# Reviewing a nanobody against archaeal elongation factor 1-beta

A methionine on a helix of archaeal elongation factor 1-beta marks this binding site, with a leucine one turn away and acidic and small polar side chains around them. The binder is a nanobody of 115 residues. All structures and outcomes described here are computed predictions, not laboratory measurements.

Target sequence: MGIAAVKIKIMPTSPEVDLERIEETAKELVESMGGKNCNFEEEPIAFGLKAIIAFFAWPEELELEDLEDSLNSIEDVSSIQVIDMRRALG

Starting nanobody: QVQLVESGGGLVQAGGSLRLSCAASGFTKRILLMAWYRQAPGKEREWVAAIPIHGGSPKYADSVKGRFTISRDNAKNTVYLQMNSLKPEDTAVYYCYVLSNHKYWGQGTQVTVSA

Structure prediction before any mutation:
């Protein structure tokens, strides 16, 4: 019943990676697996490399680990880290 | 060289069942998710069911929950849609969808449910 506001950091493998493709693929996965309102920001790291920060609503009853595994399988992603998860009543 | 081959469509009376199949071949990148969409004439294509390849349970649109079951055979790279208790409003072209490095669509298979 409960909804969580989730923030996940997606690290690409290199600065040359197509961030838009990763974002589109991640959005499809999040929303296909039960998430809603998935949006992104890009965070510069160093030497042209940018992290992708995904923000979405996630039903608390669903296993977030399953989503993490799917996101980690996206081509050109080096790591996935949940950096914030807050309960949102609604 | 990517191919999605759908089969199993046809004409059926309300209350009946059909099983759709989609065989995926020619992929050189990982498949992340397989799904079914449908489109009735004059309507937008709508999502029906999805199954992620890595973990995760199948997900269904509210209109088909309890009646449709999506499943997959990893050895054959094939996704199935078992459709039970069919209603006339299920009439549509059903499309296989595969998410990999790109979005891939099948050619569609017609399902017609008569009253």
């Amino acid at each position: 019943m409960g909804i969580a506001a989730v923030k996940i950091k997606i690290m690409p493998t290199s600065p040359e990676v197509d961030l838009e493709r990763i974002e589109e693929t991640a959005k499809e996965l999040v929303e296909s697996m039960g998430g809603k309102n998935c949006n992104f920001e890009e965070e510069p790291i160093a030497f042209g490399l940018k992290a992708i920060i995904a923000f979405f609503a996630w039903p608390e009853e669903l296993e977030l680990e399953d989503l993490e595994d799917s996101l980690n399988s996206i081509e050109d992603v080096s790591s996935i880290q949940v950096i914030d998860m807050r309960r949102a009543l609604g | 060289q990517v191919q999605l081959v759908e089969s199993g469509g046809g004409l059926v009376q309300a209350g009946g069942s059909l099983r759709l199949s989609c065989a995926a071949s020619g992929f050189t990148k990982r498949i992340l998710l397989m799904a079914w969409y449908r489109q009735a004439p004059g309507k937008e294509r709508e999502w029906v069911a999805a199954i992620p390849i890595h973990g995760g349970s199948p997900k269904y649109a509210d209109s088909v929950k309890g009646r449709f079951t999506i499943s997959r055979d990893n050895a054959k790279n094939t996704v199935y849609l078992q459709m039970n208790s069919l209603k006339p409003e299920d009439t549509a072209v059903y499309y296989c969808y595969v998410l990999s490095n790109h979005k891939y669509w099948g050619q569609g298979t017609q399902v017609t449910v008569s009253a």

Numbering runs sequentially along each chain rather than following an antibody scheme. Each variant is built on and compared with the template, meaning the best design so far, which at first is the starting nanobody.

## 1. Leu32→Phe

Relative to the template, Leu32→Phe in CDR1 makes the predicted interaction weaker. The binder's leucine rests against the target's Leu29, Ser73 and Ile74. The variant cannot be placed reliably, but a rigid aromatic ring may be too bulky here. Leucine stays.

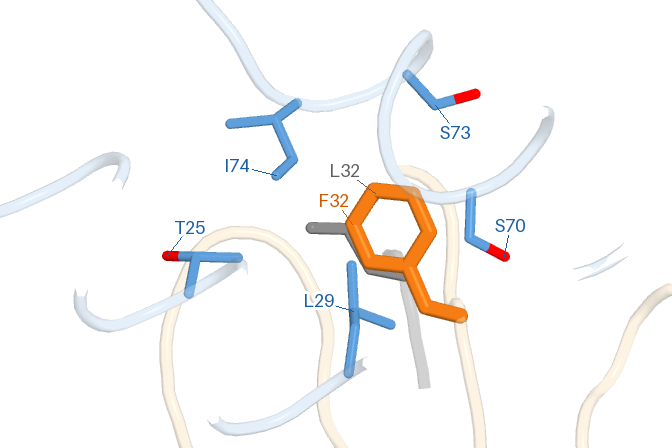
Leu32→Phe near target Leu29, Ser73 and Ile74, with the old side chain gray, the new one orange and target residues blue. Each close-up shows one of several predicted models, with close polar atoms joined by dashes; the discussion ignores those that don't recur across predictions.

## 2. Gly56→Met

The Gly56→Met variant should bind about as well as the template. This CDR2 glycine hydrogen-bonds to target Asp66 through its backbone, which need not depend on the side chain. The variant's pose is uncertain, so that bond's fate is unknown, and the change is not kept.

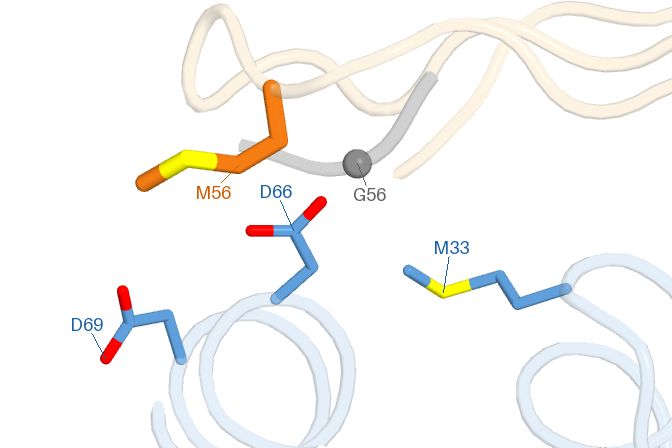
Gly56→Met near target Met33, Asp66 and Asp69.

## 3. Arg30→Tyr, Pro52→Leu and Leu99→Ile

Following Arg30→Tyr, Pro52→Leu and Leu99→Ile, predicted binding is reduced. In the template, CDR1's Arg30 grazes target Ser73, CDR2's Pro52 lies against Met33, and CDR3's Leu99 covers Thr25 and Leu29. With all three loops altered and no dependable pose, no single cause emerges. The template stands.

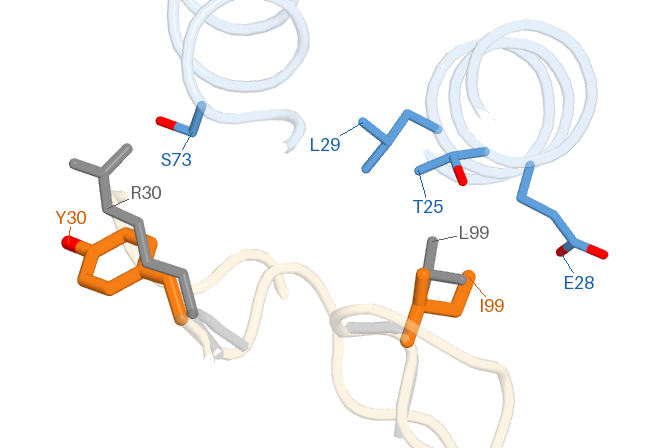
Leu99→Ile and Arg30→Tyr near target Thr25, Leu29 and Ser73, with the variant laid onto the template's pose.

## 4. Lys29→Ser

For this binder, Lys29→Ser in CDR1 is predicted to be roughly binding-neutral. The lysine forms a salt bridge with target Glu75, which serine cannot do. Although the variant's placement is unsure, the result suggests that this bridge contributes little. Lysine is retained.

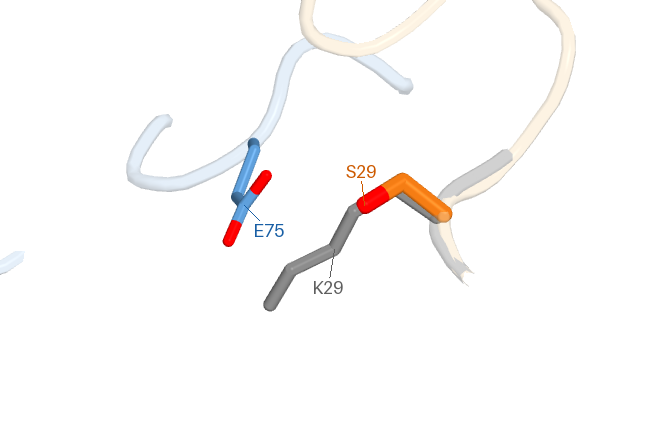
Lys29→Ser beside target Glu75.

## 5. Arg30→His, Leu32→His and Lys59→Ile

After Arg30→His, Leu32→His and Lys59→Ile, the binder is expected to hold the target more loosely than the template does. Arg30 only brushes target Ser73, while Leu32 meets Leu29, Ser73 and Ile74, and CDR2's Lys59 lies along Met33 and Gly34. A polar ring may suit position 32 poorly, but the changes are inseparable and the pose unresolved. None is kept.

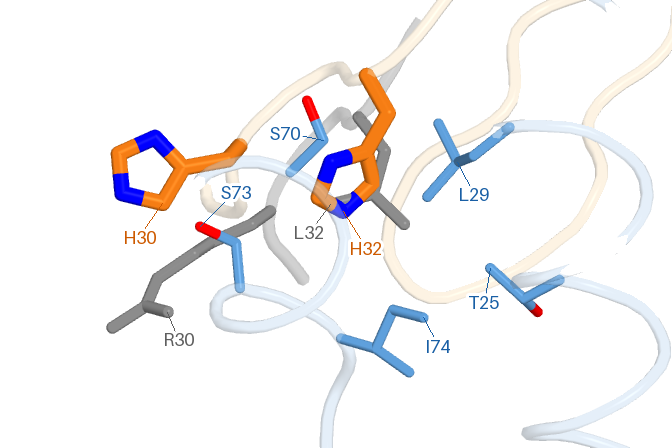
Leu32→His and Arg30→His near target Leu29, Ser73 and Ile74.

## 6. His54→Val and Ser57→His

Next to the template, the variant with His54→Val and Ser57→His in CDR2 is predicted to bind far better. His54 touches target Asp69, Ser70 and Ser73, hydrogen-bonding to the last; valine keeps only Asp69. Ser57 has no steady contact, whereas histidine leans on Asp66 and hydrogen-bonds to it through both backbone and side chain, as Gly56's bond disappears.

Elsewhere, binder Leu33 gains contact with target Ser32 and Met33, and framework Tyr37 bonds to Ser32. The binder seems to seat more fully, though neither change can be credited alone. This becomes the template.

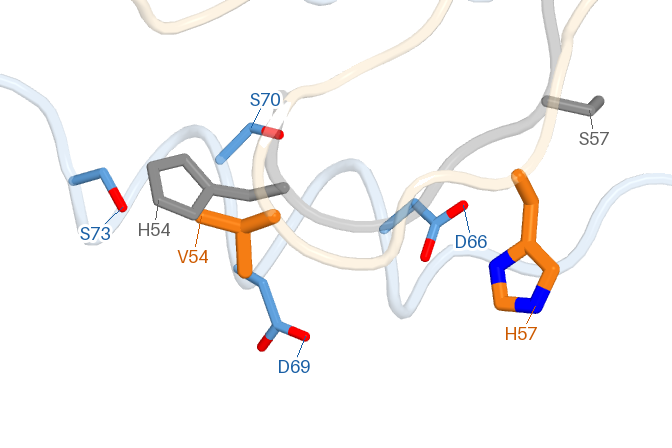
His54→Val and Ser57→His near target Asp66, Asp69, Ser70 and Ser73.

## 7. Val54→Thr

Relative to the template, Val54→Thr weakens the modelled interaction. Valine sits against target Asp69, while threonine merely skims Asp66, Asp69, Ser70 and Ser73, and binder Pro52 loses its contact with Asp66. The two side chains have similar shapes, so a methyl apparently serves better than a hydroxyl that finds no steady partner. Valine stays.

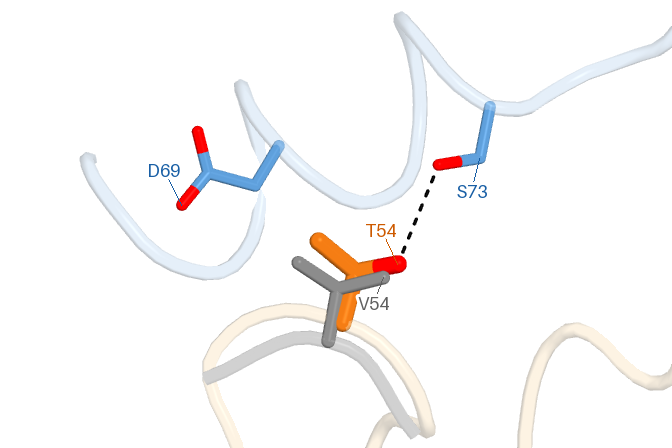
Val54→Thr near target Asp69 and Ser73.

## 8. Leu32→His, His57→Tyr and Tyr97→Phe

The variant with Leu32→His, His57→Tyr and Tyr97→Phe should bind far less tightly than the template. It disturbs Leu32's fit against target Leu29 and Ser73, replaces the imidazole that bonds to Asp66, and removes the CDR3 hydroxyl that bonds to Glu28. Any of these could matter, and no trustworthy pose distinguishes them. All are dropped.

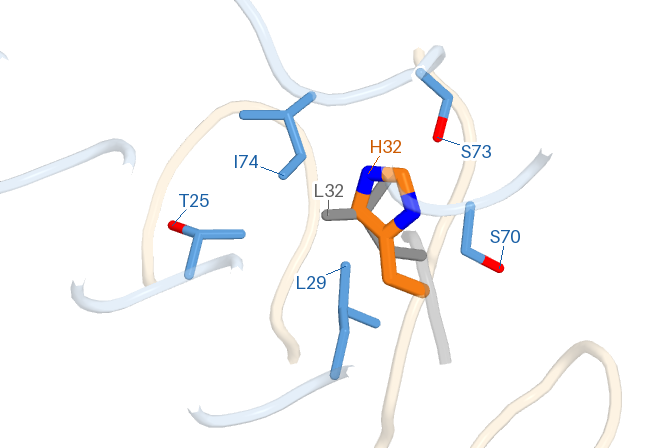
Leu32→His near target Leu29, Ser73 and Ile74.

## 9. Leu33→His

Following Leu33→His in CDR1, predicted binding falls sharply. The binder's leucine nestles against target Leu29, Ser32 and Met33, the hydrophobic center of the site. The variant has no settled pose, but a flat, polar ring plausibly matches this surface badly. Leucine stays.

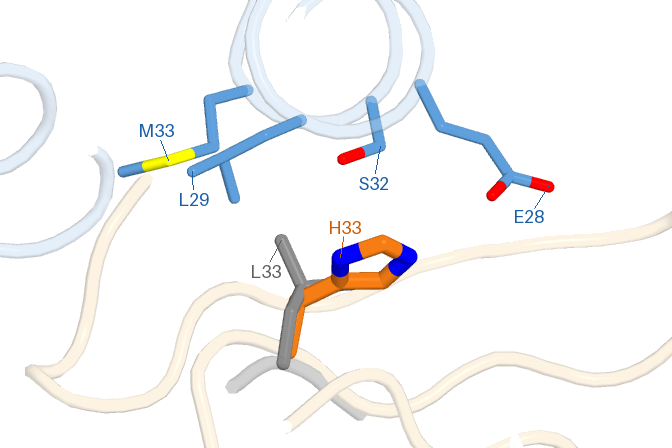
Leu33→His near target Leu29, Ser32 and Met33.

## 10. Tyr97→Glu and Leu99→Gly

For this binder, Tyr97→Glu with Leu99→Gly is predicted to hinder binding severely. In CDR3, Tyr97 hydrogen-bonds to target Glu28, and Leu99 lies over Glu28 and Leu29. Glutamate would bring like charges together and glycine would remove the nonpolar cover, although no reliable pose confirms either effect. Both are discarded.

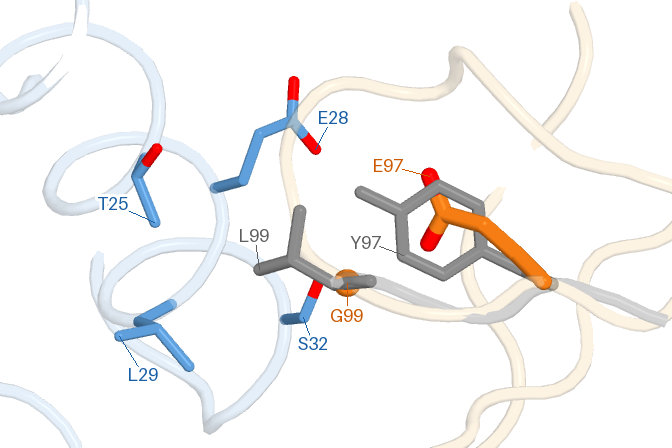
Leu99→Gly and Tyr97→Glu near target Glu28 and Leu29, with the variant laid onto the template's pose.

## 11. Ala50→Gly

After Ala50→Gly in CDR2, the binder is expected to hold the target more tightly than the template does. Both residues make only glancing contact with target Ser32, so the contacts do not explain the gain. Losing the methyl may leave the target's helix more room. Gly50 enters the template.

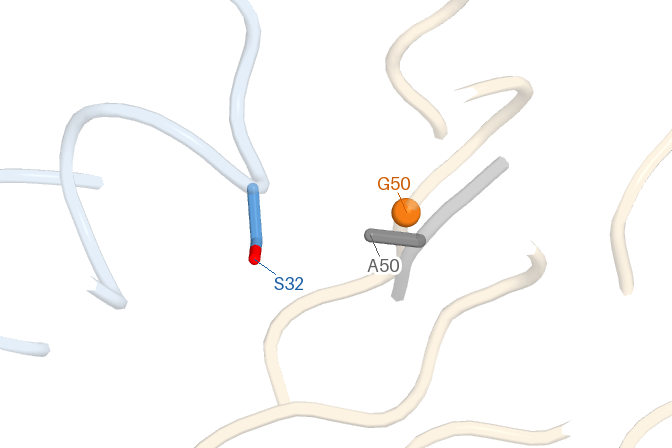
Ala50→Gly beside target Ser32.

## 12. Leu33→Val and Gly50→Asp

Next to the template, the variant with Leu33→Val and Gly50→Asp is predicted to bind far worse. Valine has less reach than leucine toward target Leu29, Ser32 and Met33, and aspartate adds bulk and charge where glycine just grazes Ser32. The pose is undetermined, and this pair cannot show which change matters. Neither is kept.

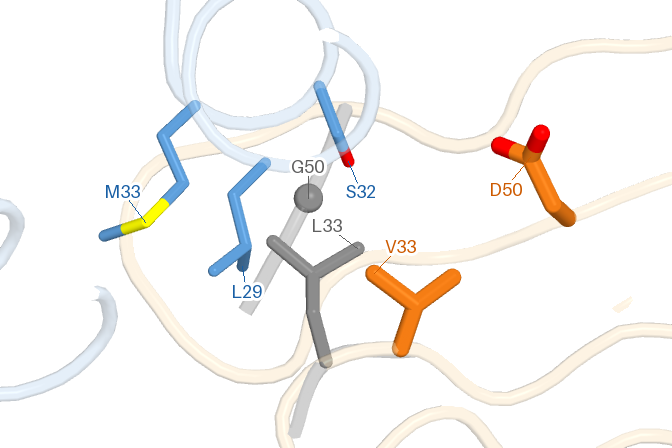
Leu33→Val and Gly50→Asp near target Leu29, Ser32 and Met33.

## 13. Gly50→Asp

Relative to the template, Gly50→Asp alone makes the predicted interaction much weaker. Aspartate turns glycine's faint touch on target Ser32 into a hydrogen bond, but the pose shifts and binder Leu33 loses Leu29, Ser32 and Met33. New contacts from Val54 to target Asp66, Lys59 to Ser32 and Leu99 to Thr25 evidently do not compensate. The hydrogen bond appears to come at the cost of the hydrophobic center, so glycine stays.

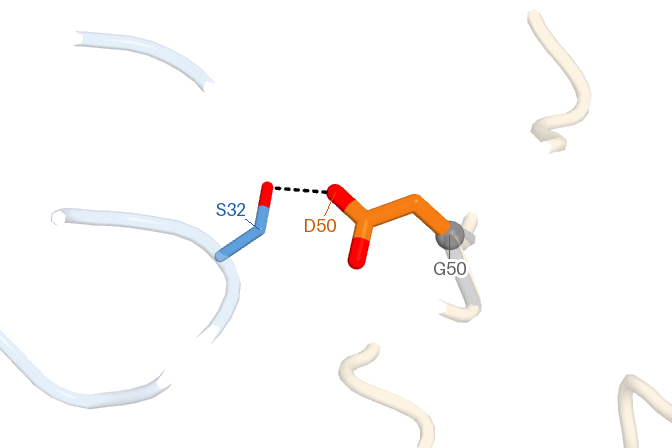
Gly50→Asp beside target Ser32, with the old binder laid onto the new pose.

## 14. Leu33→Glu and Lys103→Ser

The variant with Leu33→Glu and Lys103→Ser should bind much less tightly than the template. It puts a charge where leucine meets target Leu29, Ser32 and Met33, and removes CDR3's salt bridge to Glu28. No firm pose emerges. Harm at position 33 would fit the histidine result, but is not isolated here. The template stands.

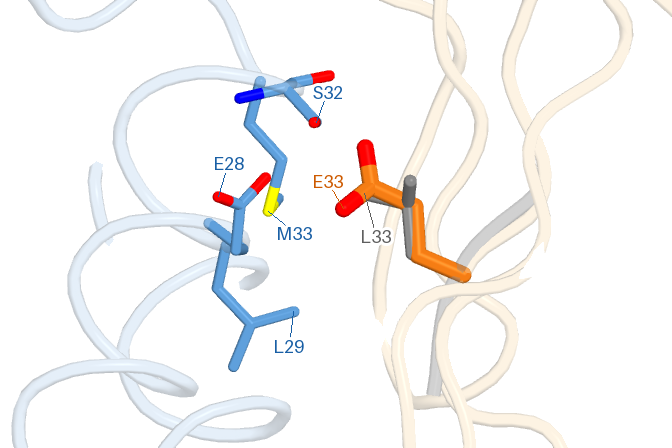
Leu33→Glu near target Glu28, Leu29, Ser32 and Met33, with the variant laid onto the template's pose.

## 15. Arg30→Lys, Lys59→Tyr and Lys103→Ala

Following Arg30→Lys, Lys59→Tyr and Lys103→Ala, predicted binding is enhanced. Arg30's hydrogen bond to the backbone of target Ser73 fades to a light touch, and Ala103 gives up the salt bridge to Glu28. Tyr59 keeps lysine's contact with Met33 and Asp66, trades the Asp66 salt bridge for a hydrogen bond, and also reaches Leu62. Binder Leu99 gains contact with Thr25.

A ring with a hydroxyl suits this partly nonpolar, partly acidic surface, though its share of the gain is not isolated. All three changes enter the template.

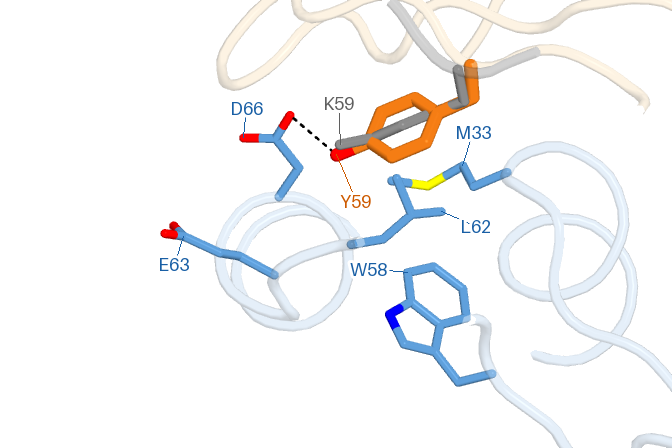
Lys59→Tyr near target Met33, Leu62 and Asp66.

## 16. Gly50→Ala, His57→Thr and Tyr59→Lys

For this binder, combining Gly50→Ala, His57→Thr and Tyr59→Lys is predicted to hinder binding greatly. Ala50 still only skims target Ser32. Thr57 retains a hydrogen bond to Asp66 but lacks histidine's snug fit against it. Lys59 keeps Met33 and restores the Asp66 salt bridge, yet loses Leu62. Polar links to Asp66 thus seem insufficient, although alanine, already less favored than glycine, may contribute to the loss. None is kept.

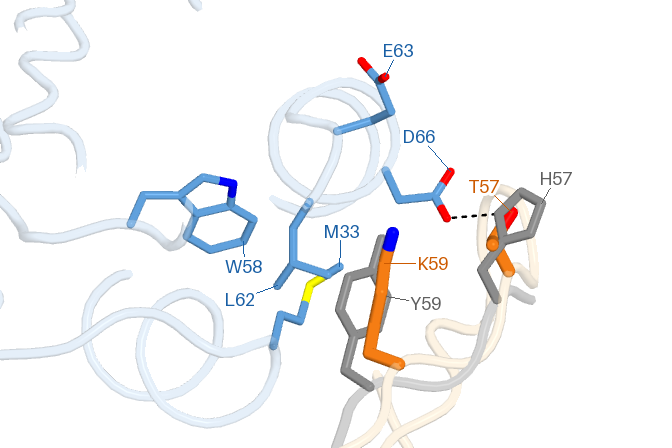
Tyr59→Lys and His57→Thr near target Met33, Leu62 and Asp66.

## 17. Tyr59→Val, Tyr97→Arg and Ser100→Gln

After Tyr59→Val, Tyr97→Arg and Ser100→Gln, the binder is expected to hold the target far more loosely than the template does. Val59 keeps target Met33 and Leu62 but loses Asp66. Arg97 replaces the hydrogen bond to Glu28 with a salt bridge, and CDR3's Gln100, like serine, hardly meets Thr25.

Binder Asn101 gains hydrogen bonds to Thr25 and Glu75, and Ala103 touches Glu28. These additions do not rescue the variant, perhaps because one or both tyrosines fit better than their replacements. The template stands.

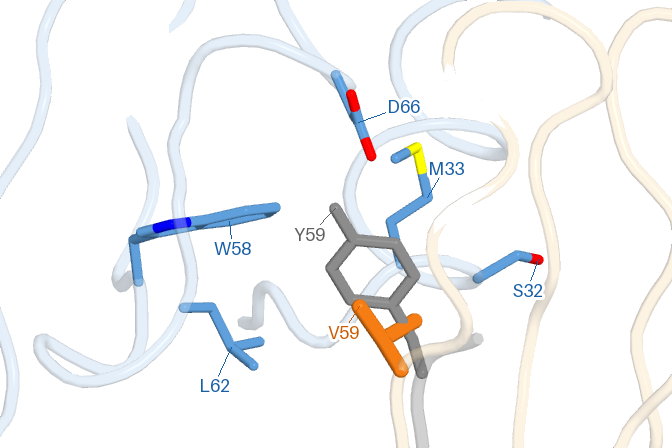
Tyr59→Val near target Met33, Leu62 and Asp66.

## 18. Gly50→Asp

Next to the current template, which carries Tyr59, the Gly50→Asp variant is predicted to bind far worse. Glycine lightly touches target Ser32, while aspartate now yields no credible pose. Together with the alanine result, this suggests there is little room for a side chain. Glycine stays.

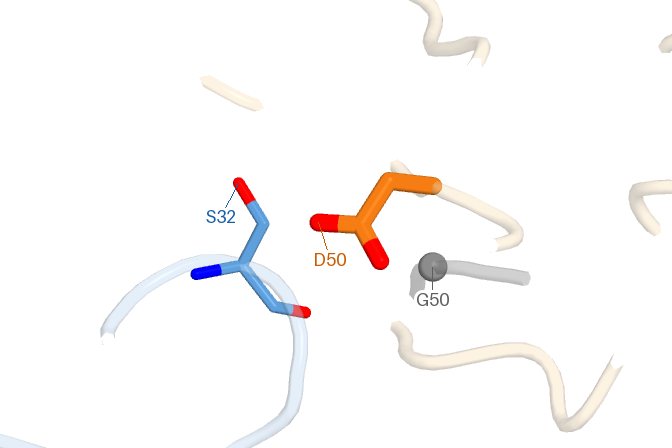
Gly50→Asp beside target Ser32.

## 19. Tyr97→Trp

Relative to the template, Tyr97→Trp makes the modelled interaction much weaker. Tryptophan presses against target Glu28 and Ser32 but loses tyrosine's hydrogen bond to Glu28, and binder Pro52 parts from Asp66. The larger ring may nudge the binder out of position as well as sacrificing that bond. Tyrosine stays.

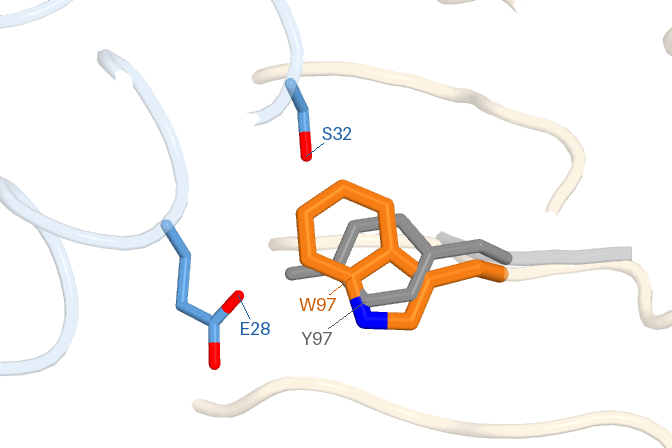
Tyr97→Trp near target Glu28 and Ser32.

## The resulting design

The best design is variant 15, which carries Arg30→Lys, Ala50→Gly, His54→Val, Ser57→His, Lys59→Tyr and Lys103→Ala. It is predicted to bind far better than the starting nanobody, and its interface is modelled with confidence.

Final nanobody: QVQLVESGGGLVQAGGSLRLSCAASGFTKKILLMAWYRQAPGKEREWVAGIPIVGGHPYYADSVKGRFTISRDNAKNTVYLQMNSLKPEDTAVYYCYVLSNHAYWGQGTQVTVSA

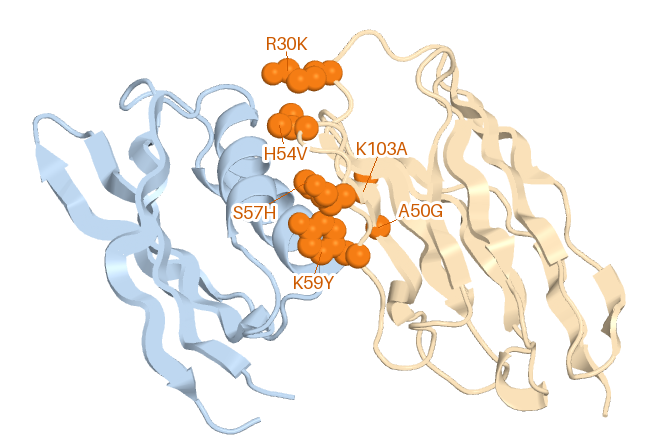
The final complex, with the target pale blue, the binder pale orange and side chains that differ from the start as orange spheres.

## What this target wants

The predictions favor nonpolar cover over the target's Leu29 and Met33, supplied by binder Leu32, Leu33, Pro52 and Leu99. Beside target Ser32, they favor glycine at binder position 50. The framework also takes part: Tyr37 bonds to Ser32, Trp47 bonds to its backbone while lying over Met33 and Gly34, and Lys65 pairs with Glu61, though no variant tests these three.

At the acidic rim, the favored design uses rings that hydrogen-bond: binder His57 and Tyr59 at target Asp66, with Tyr59 extending to Leu62, and Tyr97 at Glu28. Against Asp69, position 54 does better with valine than threonine. Salt bridges from binder positions 29 and 103 appear dispensable.

The predictions argue against phenylalanine at binder position 32, polar or charged side chains at 33, aspartate at 50 and tryptophan at 97. Above all, they disfavor gaining a polar contact at the expense of the fit over the target's Leu29 and Met33.